User: A tryptophan sits among the strands of this site on general stress protein 26 from Paracoccus. How does a 63-residue minibinder meet that surface?
Target: MYDQDVIDRIWALADRMDPCMFVTTTNDRAHARPVFARVRKNEGAIYVLTDINGHKLDQIAENPAVLLAFSDERGNDYAVIHGTAKVEQDAAKAKDLWRYSDETFFKSPDNPDLRVVTVHPDSAELWDGSHLVITGAKILAERLVGADVELVENAKVDHLR
Starting binder: MIFEFKLKMLDAEGTLSNKVVDLEVPDGPDAEEQAKKFMSKYLETLKLANNIVEVEFTIKKKS

Modelled complex:
């Protein structure tokens, strides 16, 4: 019920330009790499452009459960989005998502080696570390992407490094 | 380049756990420093999500 501000903050943090950590899991190993997430809140999805030869594609094929980790060092906000990924060759979507800086990595949106990873959120967590005590909250996909409200968890945590 | 991080993590209840993370960064002369930087950012969220108070790790270049 109170969670619309949390939901908005999760999407806002995910929408920032800084790279996030994209985590896939196969066997008992996590595989991580920085990616530039392309957030489409109105589509209920997060997109990642990648190369067909990237290790993440085989990992997603084996296990589509993925995690995106976001941190905003300026604001002490941290978020995790748990999602289900799929991989498609989709030049139209790539053009829709395209930033000119992508040329360095992928050459053009028509590159035949380019793939679009679509992450559909299942749940998300936000930690607000801007206060003396770090406050955390969990949001399920129905709430995160415009379904009826459910608050899964809201807790305060004091974390020391 | 891929760097293997073997993490030994202590949670606030005193439970020890181990996790292996293979972290991929672009090739280059500062690849290891970039890998440590990105692992540090991921560790911030990992510690919060799992109530971790202390992490030790080893790093090994895999490729």
């Amino acid at each position: 019920m109170y969670d619309q501000d949390v939901i908005d903050r999760i999407w806002a943090l995910a929408d920032r330009m800084d790279p996030c950590m994209f985590v896939t899991t196969t066997n008992d190993r996590a595989h991580a790499r920085p990616v530039f997430a392309r957030v489409r809140k109105n589509e209920g999805a997060i997109y990642v452009l990648t190369d067909i030869n990237g290790h993440k594609l085989d990992q997603i094929a084996e296990n589509p459960a993925v995690l995106l980790a976001f941190s905003d060092e300026r604001g002490n906000d941290y978020a995790v989005i748990h999602g289900t990924a799929k991989v498609e060759q989709d030049a139209a979507k790539a053009k829709d998502l395209w930033r000119y800086s992508d040329e360095t990595f992928f050459k053009s949106p028509d590159n035949p080696d380019l793939r679009v990873v679509t992450v559909h959120p299942d749940s998300a967590e936000l930690w607000d570390g801007s206060h003396l005590v770090i406050t955390g909250a969990k949001i399920l996909a129905e709430r995160l992407v415009g379904a009826d409200v459910e608050l899964v968890e809201n807790a305060k945590v004091d974390h020391l490094r | 380049m891929i760097f293997e991080f073997k993490l030994k993590m202590l949670d606030a209840e005193g439970t020890l756990s181990n996790k292996v993370v293979d972290l991929e960064v672009p090739d280059g002369p500062d690849a290891e420093e970039q890998a440590k930087k990105f692992m540090s950012k991921y560790l911030e969220t990992l510690k919060l999500a799992n109530n971790i108070v202390e992490v030790e790790f080893t790093i090994k270049k895999k490729s």

Advisor: The binder's helix covers a largely hydrophobic patch that includes target Trp127, while its second strand pairs with the target's backbone at Ala30 and Ala32. All structures and binding effects here are computed estimates, unconfirmed by experiment. Each mutant is compared with the incumbent, the best design so far. Replacements are always in the binder, and the residues they contact are the target's.

User: Binder Glu24 pairs with target Ala32, and Ala49 rests on Trp127. How would binding shift with E24I and A49Q?

Advisor: It would probably weaken greatly. No reliable pose emerges, so the contacts cannot explain why.

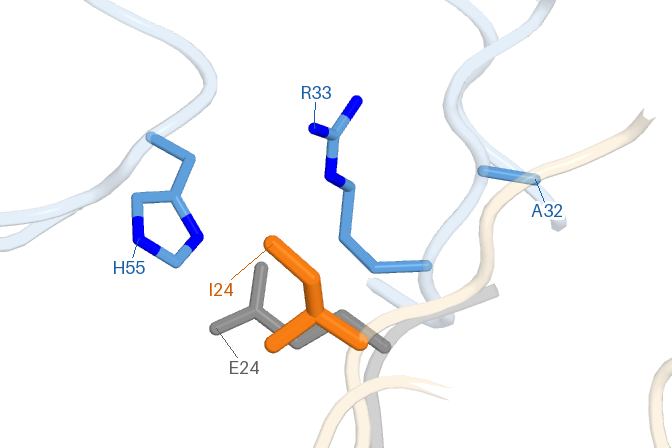
E24I overlaid on the incumbent's pose near target Ala32, Arg33 and His55, with the old side chain gray, the new orange and target residues blue. Only one of the repeated predictions is pictured each time, with dashes for its possible hydrogen bonds; the text goes by what most predictions agree on, which may be fewer bonds.

User: Binder Phe38 covers Pro19, Met21 and Pro34, Lys41 grazes Ser71 and Glu73, and Tyr42 meets Val23. Would E24R, F38L, K41Y and Y42M change binding?

Advisor: Yes, it is predicted to be far weaker, with no dependable placement. Shrinking two aromatics may leave hydrophobic surface uncovered.

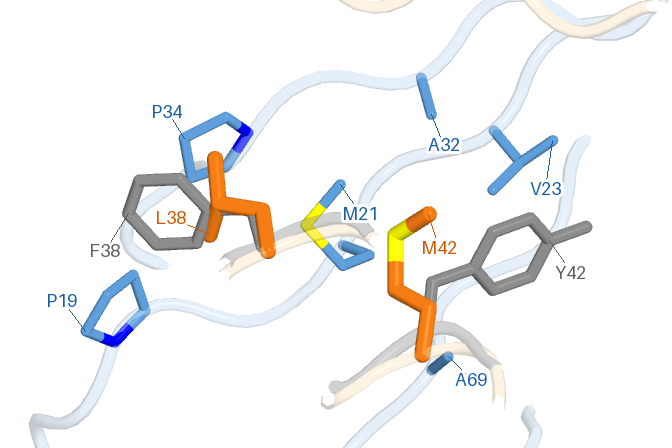
Y42M and F38L overlaid near target Pro19, Met21, Val23 and Pro34.

User: Binder Pro26 has no steady contact, and Ala49 touches Trp127. After P26M and A49E, does binding go down?

Advisor: No, predicted binding rises, and this becomes the incumbent. Glu49 keeps Trp127 and hydrogen-bonds to His82, while Met26 brushes Phe105. The new bond may outweigh repulsion from target Glu125, though neither replacement is tested alone.

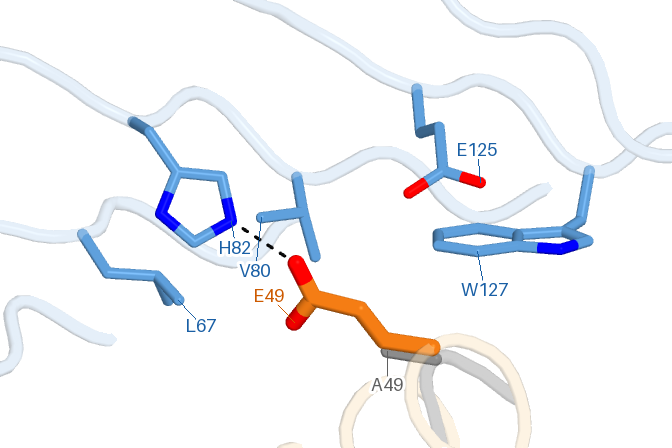
A49E among target His82, Glu125 and Trp127.

User: Binder Asp22 pairs with Ala30 and Ala32 and forms a salt bridge with Arg29. Leu23 touches Met21 and Ala32, Thr45 touches Ala69, Tyr78 and Val80, and Leu48 touches Tyr78 and Trp127. What would D22I, L23M, T45S and L48F do?

Advisor: Binding would likely weaken sharply. The pose is uncertain, perhaps because strand and helix are disturbed together.

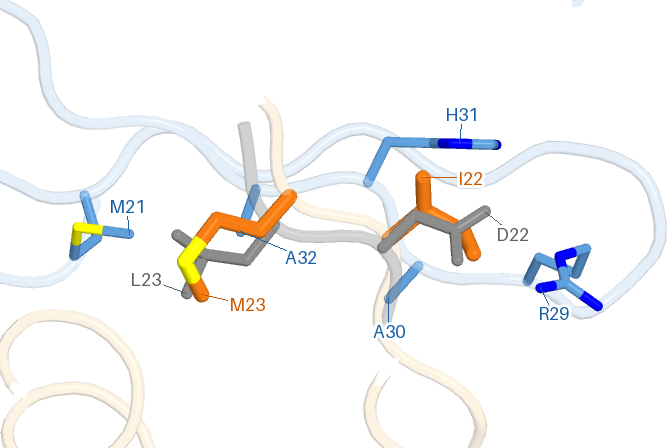
D22I and L23M overlaid near target Met21, Arg29 and Ala32.

User: Binder Val21 skims Ala30 and Ala32. Would V21L, with F38M, T45M and L48W on the helix's contact face, alter binding?

Advisor: Yes, it is expected to be much weaker, without a trustworthy pose. The larger residues at 45 and 48 might crowd the target's sheet.

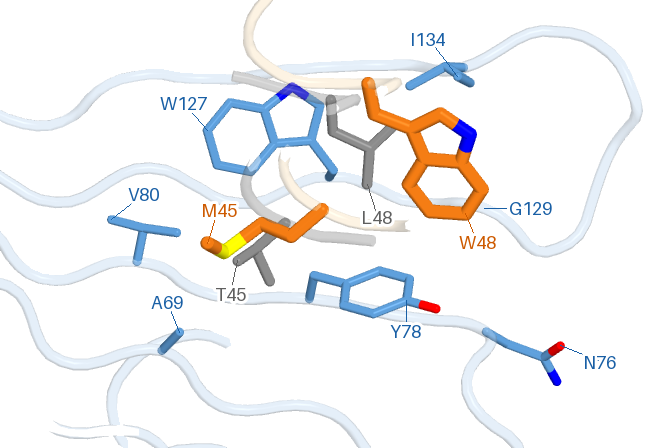
L48W and T45M near target Tyr78, Val80 and Trp127.

User: Binder Ile2 grazes His55, and Glu44 lies on Tyr78. Does binding drop after I2D, E24K, F38V and E44D?

Advisor: Yes, steeply in the prediction, and no clear pose forms. Valine may be too small to replace the ring over target Pro19, Met21 and Pro34.

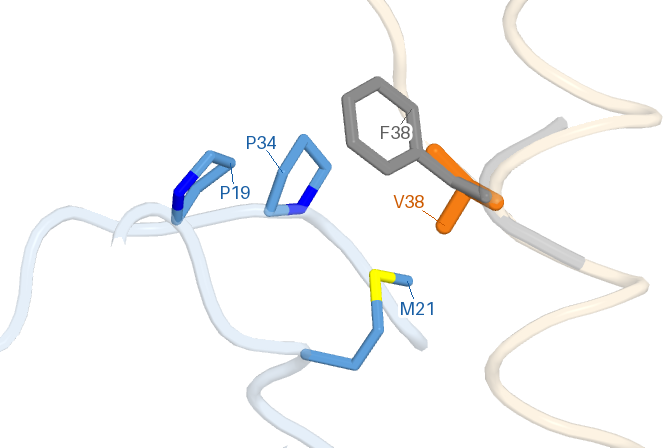
F38V overlaid near target Pro19, Met21 and Pro34.

User: Binder Glu4 forms a salt bridge with Arg29, and Leu23 lies against Met21 and Ala32. How would binding respond to E4Q and L23E?

Advisor: It would probably fall heavily. No convincing pose is found, but the pair removes one favorable charge and puts another in a hydrophobic spot, where shedding water is costly.

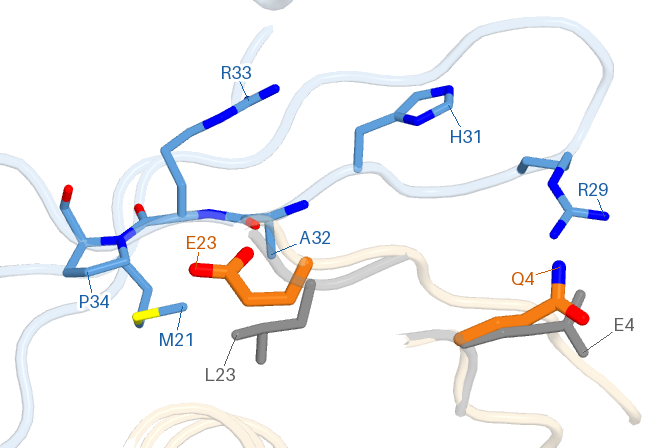
L23E and E4Q overlaid near target Met21, Arg29 and Ala32.

User: Binder Glu49 contacts His82 and Trp127. Would E49P, with the shortened acids E4D, E24D and E44D, bind differently?

Advisor: Yes, far more weakly by prediction, with its placement unresolved. Proline may distort the helix, and aspartate has less reach.

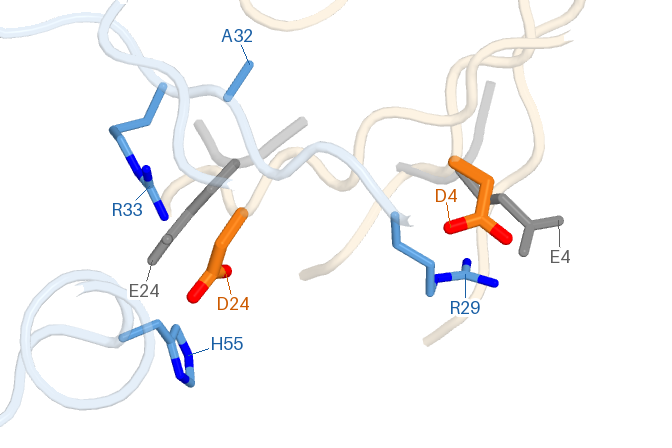
E24D and E4D overlaid near target Arg29, Ala32 and Arg33.

User: Binder Val20 touches Arg29 and pairs with Ala30, and Tyr42 meets Met21 and Val23. Do V20E, V21Y, Y42W and E49I lower binding?

Advisor: Yes, computed binding falls a long way. Glu20 gains a salt bridge with Arg29, Tyr21 meets Ala30, and Trp42 extends to Leu67 and Ala69. However, Ile49 touches Val80 instead of His82 and Trp127, and binder Leu23 loses Met21. The bulky tryptophan may displace its neighbors.

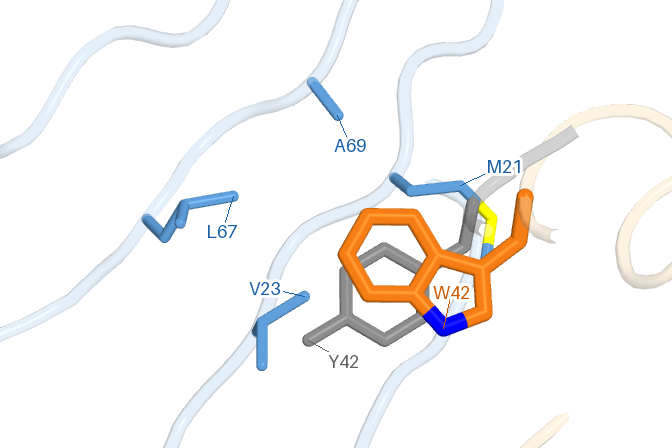
Y42W among target Met21, Val23, Leu67 and Ala69.

User: Binder Lys19 brushes Ala30, while Glu44 and Leu48 share Tyr78. How would binding move with K19D, L23I, E44D and L48Y?

Advisor: It would likely weaken greatly. Asp44 and Tyr48 keep Tyr78, but Asp19 loses contact and Ile23 only skims Ala32. Binder Phe38 loses Pro19, and Thr45 loses Ala69 and Val80, suggesting a poorly seated helix that a new Glu24 salt bridge to Arg33 cannot offset.

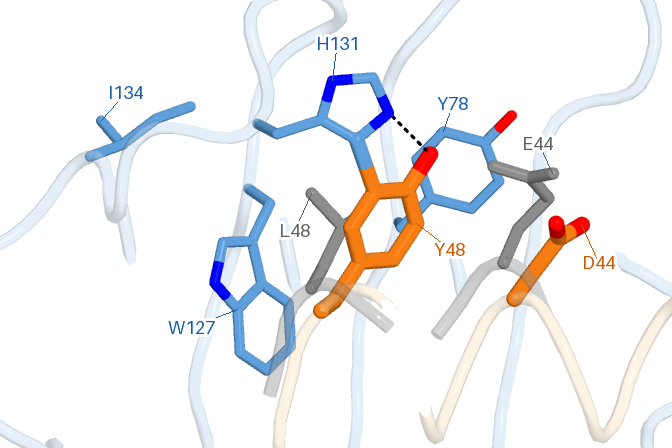
L48Y and E44D near target Tyr78, Trp127 and Ile134.

User: Binder Asp22 and Leu23 both contact Ala32. Would D22I and L23Y make a difference?

Advisor: Yes, modelled binding is much weaker, and the pose is unreliable. Isoleucine cannot bridge to target Arg29, and tyrosine may be too large beside Met21.

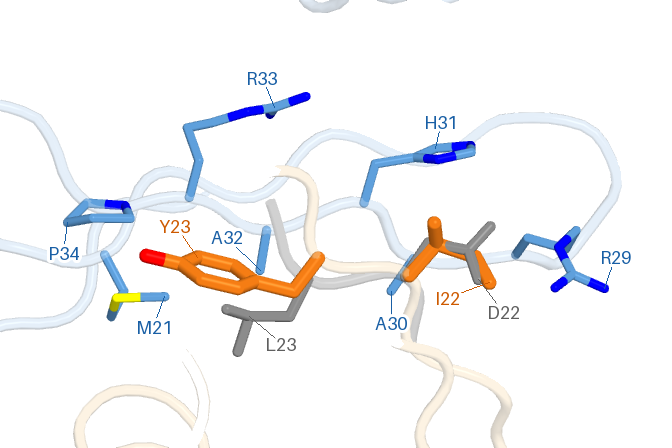
D22I and L23Y overlaid near target Met21, Arg29 and Ala32.

User: Binder Val21 skims Ala30, Tyr42 covers Met21 and Val23, Thr45 sits on Ala69, Tyr78 and Val80, and Asn51 has no steady partner. Does binding decline after V21I, Y42L, T45V and N51H?

Advisor: No, it is predicted to rise, making this the incumbent. Ile21 rests more fully on Ala30, Leu42 and Val45 keep their predecessors' partners, His51 stays free, and Glu49 adds Val80. Valine swaps threonine's hydroxyl for a methyl, which plausibly suits this nonpolar patch, but the credit belongs to the set.

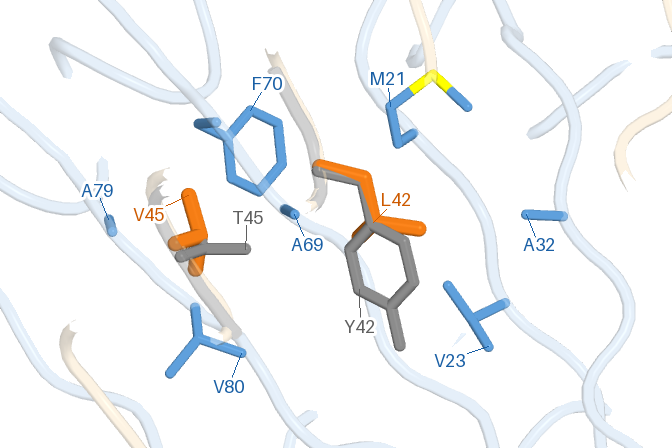
T45V and Y42L among target Met21, Val23, Ala69 and Val80.

User: Binder Glu44 now hydrogen-bonds to Ser71 and touches Tyr78, while Lys19 grazes Ala30. How would K19E and E44A shift binding?

Advisor: It would probably stay about level, so the incumbent remains. Glu19 loses contact, Ala44 keeps Tyr78, and binder Lys41 bonds to the backbone of Ser71. The Glu44 hydrogen bond seems dispensable or replaceable.

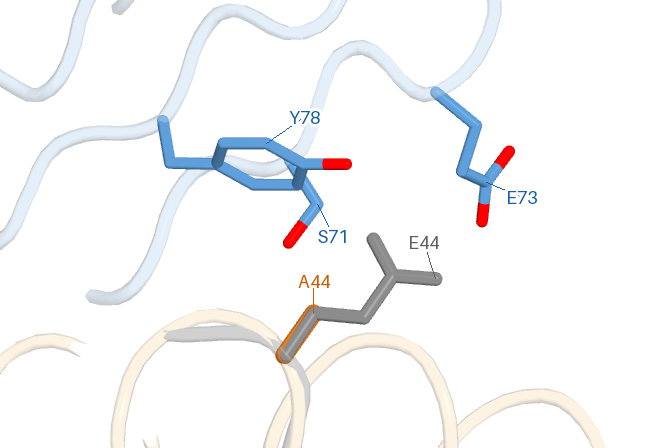
E44A near target Ser71, Glu73 and Tyr78.

User: Binder Glu4 and Lys62 both lie near Arg29, and Leu48 touches Tyr78, Trp127 and Ile134. Would E4S, F38Y, L48V and K62Y affect binding?

Advisor: Yes, it is expected to weaken. Tyr38 and Val48 keep the same partners and Tyr62 grazes Arg29, but Ser4 trades the salt bridge for a hydrogen bond. Binder Leu23 also loses Ala32, and Val45 loses Val80. Weaker attraction and looser packing may both contribute.

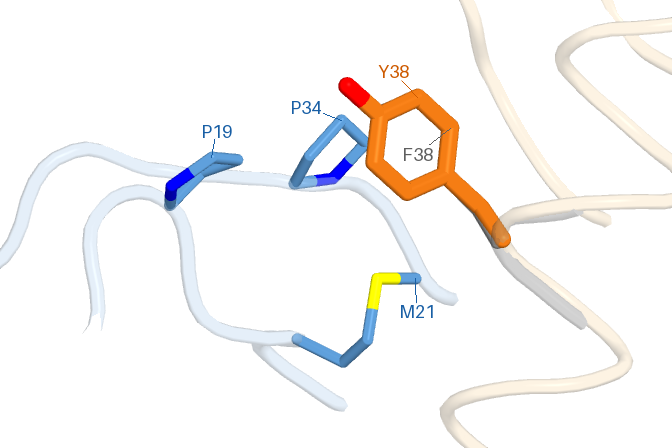
F38Y against target Pro19, Met21 and Pro34.

User: Binder Leu23, Phe38 and Leu42 surround Met21, and Glu49 meets Val80, His82 and Trp127. Do L23M, F38V, L42I and E49Y reduce binding?

Advisor: Yes, greatly in the prediction, leaving no credible pose. Reshaping the whole cluster around target Met21 may spoil its fit.

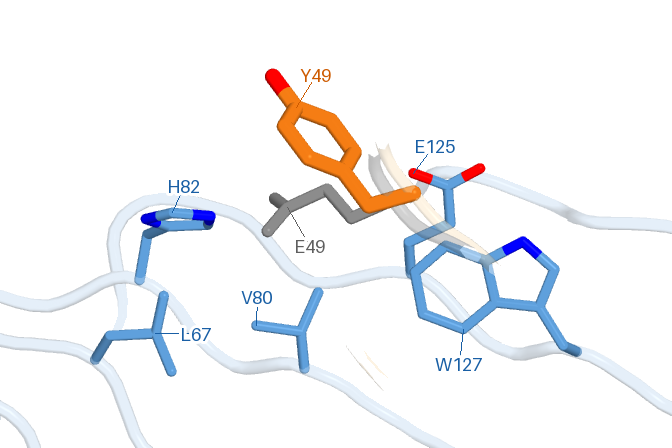
E49Y overlaid near target Val80, His82 and Trp127.

User: Binder Glu4 and Asp22 bridge to Arg29, Glu44 bonds to Ser71, and Glu49 bonds to His82. What would E4D, D22I, E44R and E49I do?

Advisor: Binding would likely weaken. Ile22 preserves the backbone pairing, Arg44 forms a salt bridge with Glu73, and Ile49 touches Val80, Trp127 and His159. These apparently cannot repay the lost bonds to Arg29 and His82.

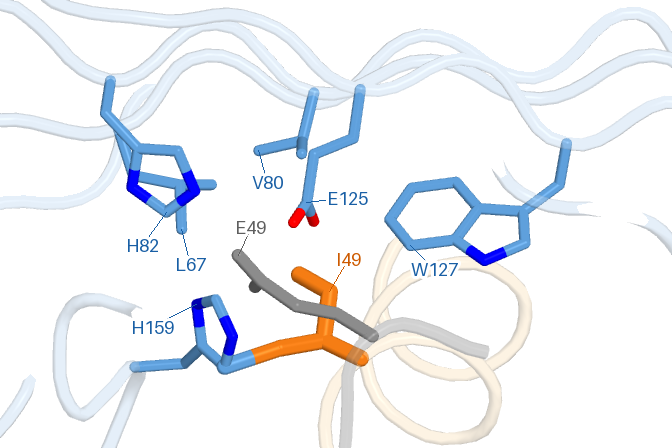
E49I near target Val80, His82, Trp127 and His159.

User: Binder Val45 sits on Ala69, Tyr78 and Val80. Would V45F, together with D22Q, L23F and L48V, change binding?

Advisor: Yes, computed binding is far weaker, with no settled pose. Phenylalanine may overfill the spaces at 23 and 45.

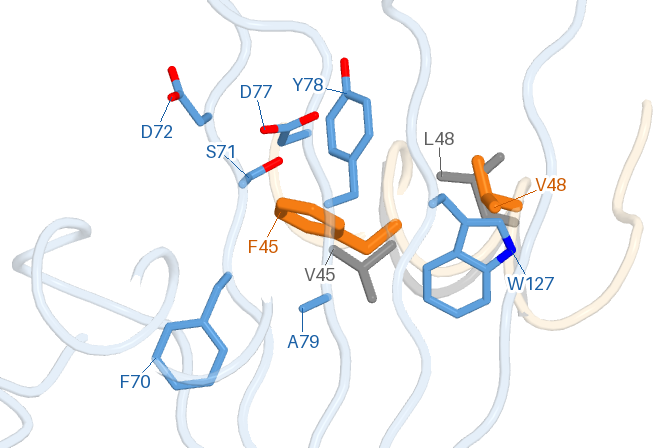
V45F and L48V overlaid near target Phe70, Tyr78 and Trp127.

User: Binder Ile2 brushes His55, and Leu42 covers Met21 and Val23. Does binding fall after I2L and L42W?

Advisor: Yes, it is predicted to fall sharply. Trp42 keeps both partners and adds Ala32, while Leu2 loses contact and binder Ile21 leaves Ala30. Both mutants with Trp42 fare badly, suggesting crowding, although Leu2 could also affect the fold.

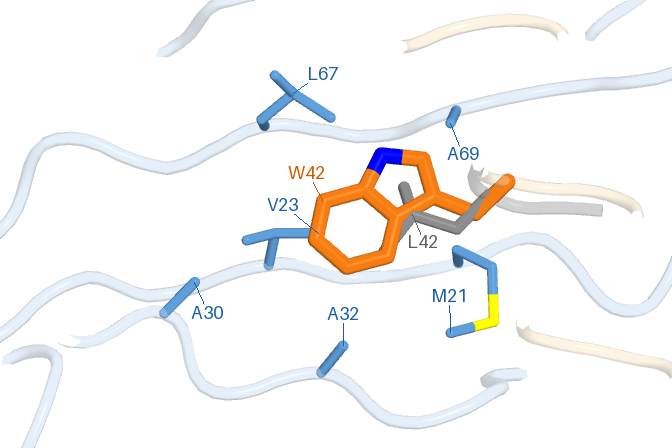
L42W among target Met21, Val23, Ala30 and Ala32.

User: Binder Lys36 has no steady contact, and Lys62 sits near the like-charged Arg29. How would K36I and K62I shift binding?

Advisor: It would probably not shift appreciably. Ile36 stays free and Ile62 grazes Arg29, so that repulsion seems minor. The incumbent remains.

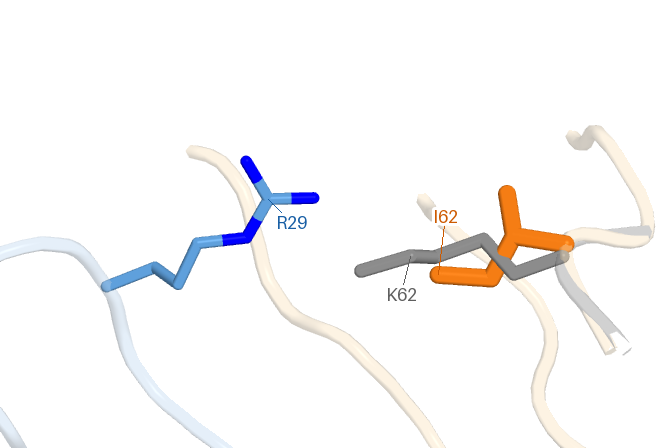
K62I beside target Arg29.

User: Which design is best overall, and what does this target want?

Advisor: The best carries V21I, P26M, Y42L, T45V, A49E and N51H. It has a confidently modelled interface and is predicted to bind far better than the start.
Final binder: MIFEFKLKMLDAEGTLSNKVIDLEVMDGPDAEEQAKKFMSKLLEVLKLENHIVEVEFTIKKKS

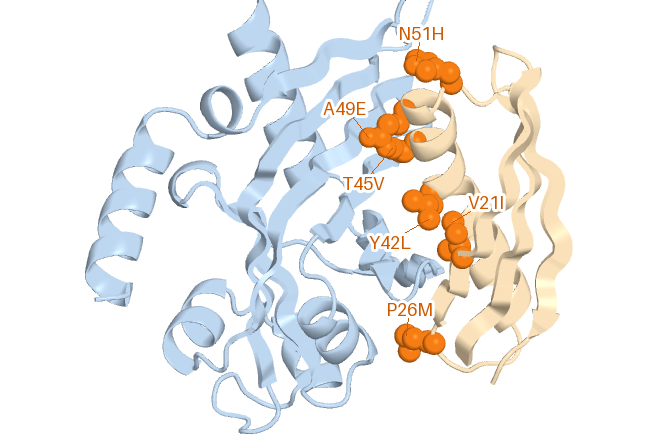
The final complex, with the target pale blue, the binder pale orange and the changed side chains as orange spheres.

Advisor: The predictions favor a strand whose backbone at binder positions 20, 22 and 24 pairs with target Ala30 and Ala32, with Ile21 on Ala30 and with Glu4 and Asp22 facing Arg29. They favor fitted hydrophobic side chains: Leu23, Phe38 and Leu42 around target Met21, a small Val45 over Ala69, Tyr78 and Val80, and Leu48 against Tyr78, Trp127 and Ile134. Beside Trp127, Glu49 supplies a hydrogen bond to His82. Binder positions 19, 36, 44 and 62 appear more tolerant.

The predictions discourage replacing Leu23 or Phe38, adding bulk at 45 or 48, placing tryptophan at 42, and removing the acids near target Arg29. Because every mutant combines replacements, these preferences are inferences about individual positions.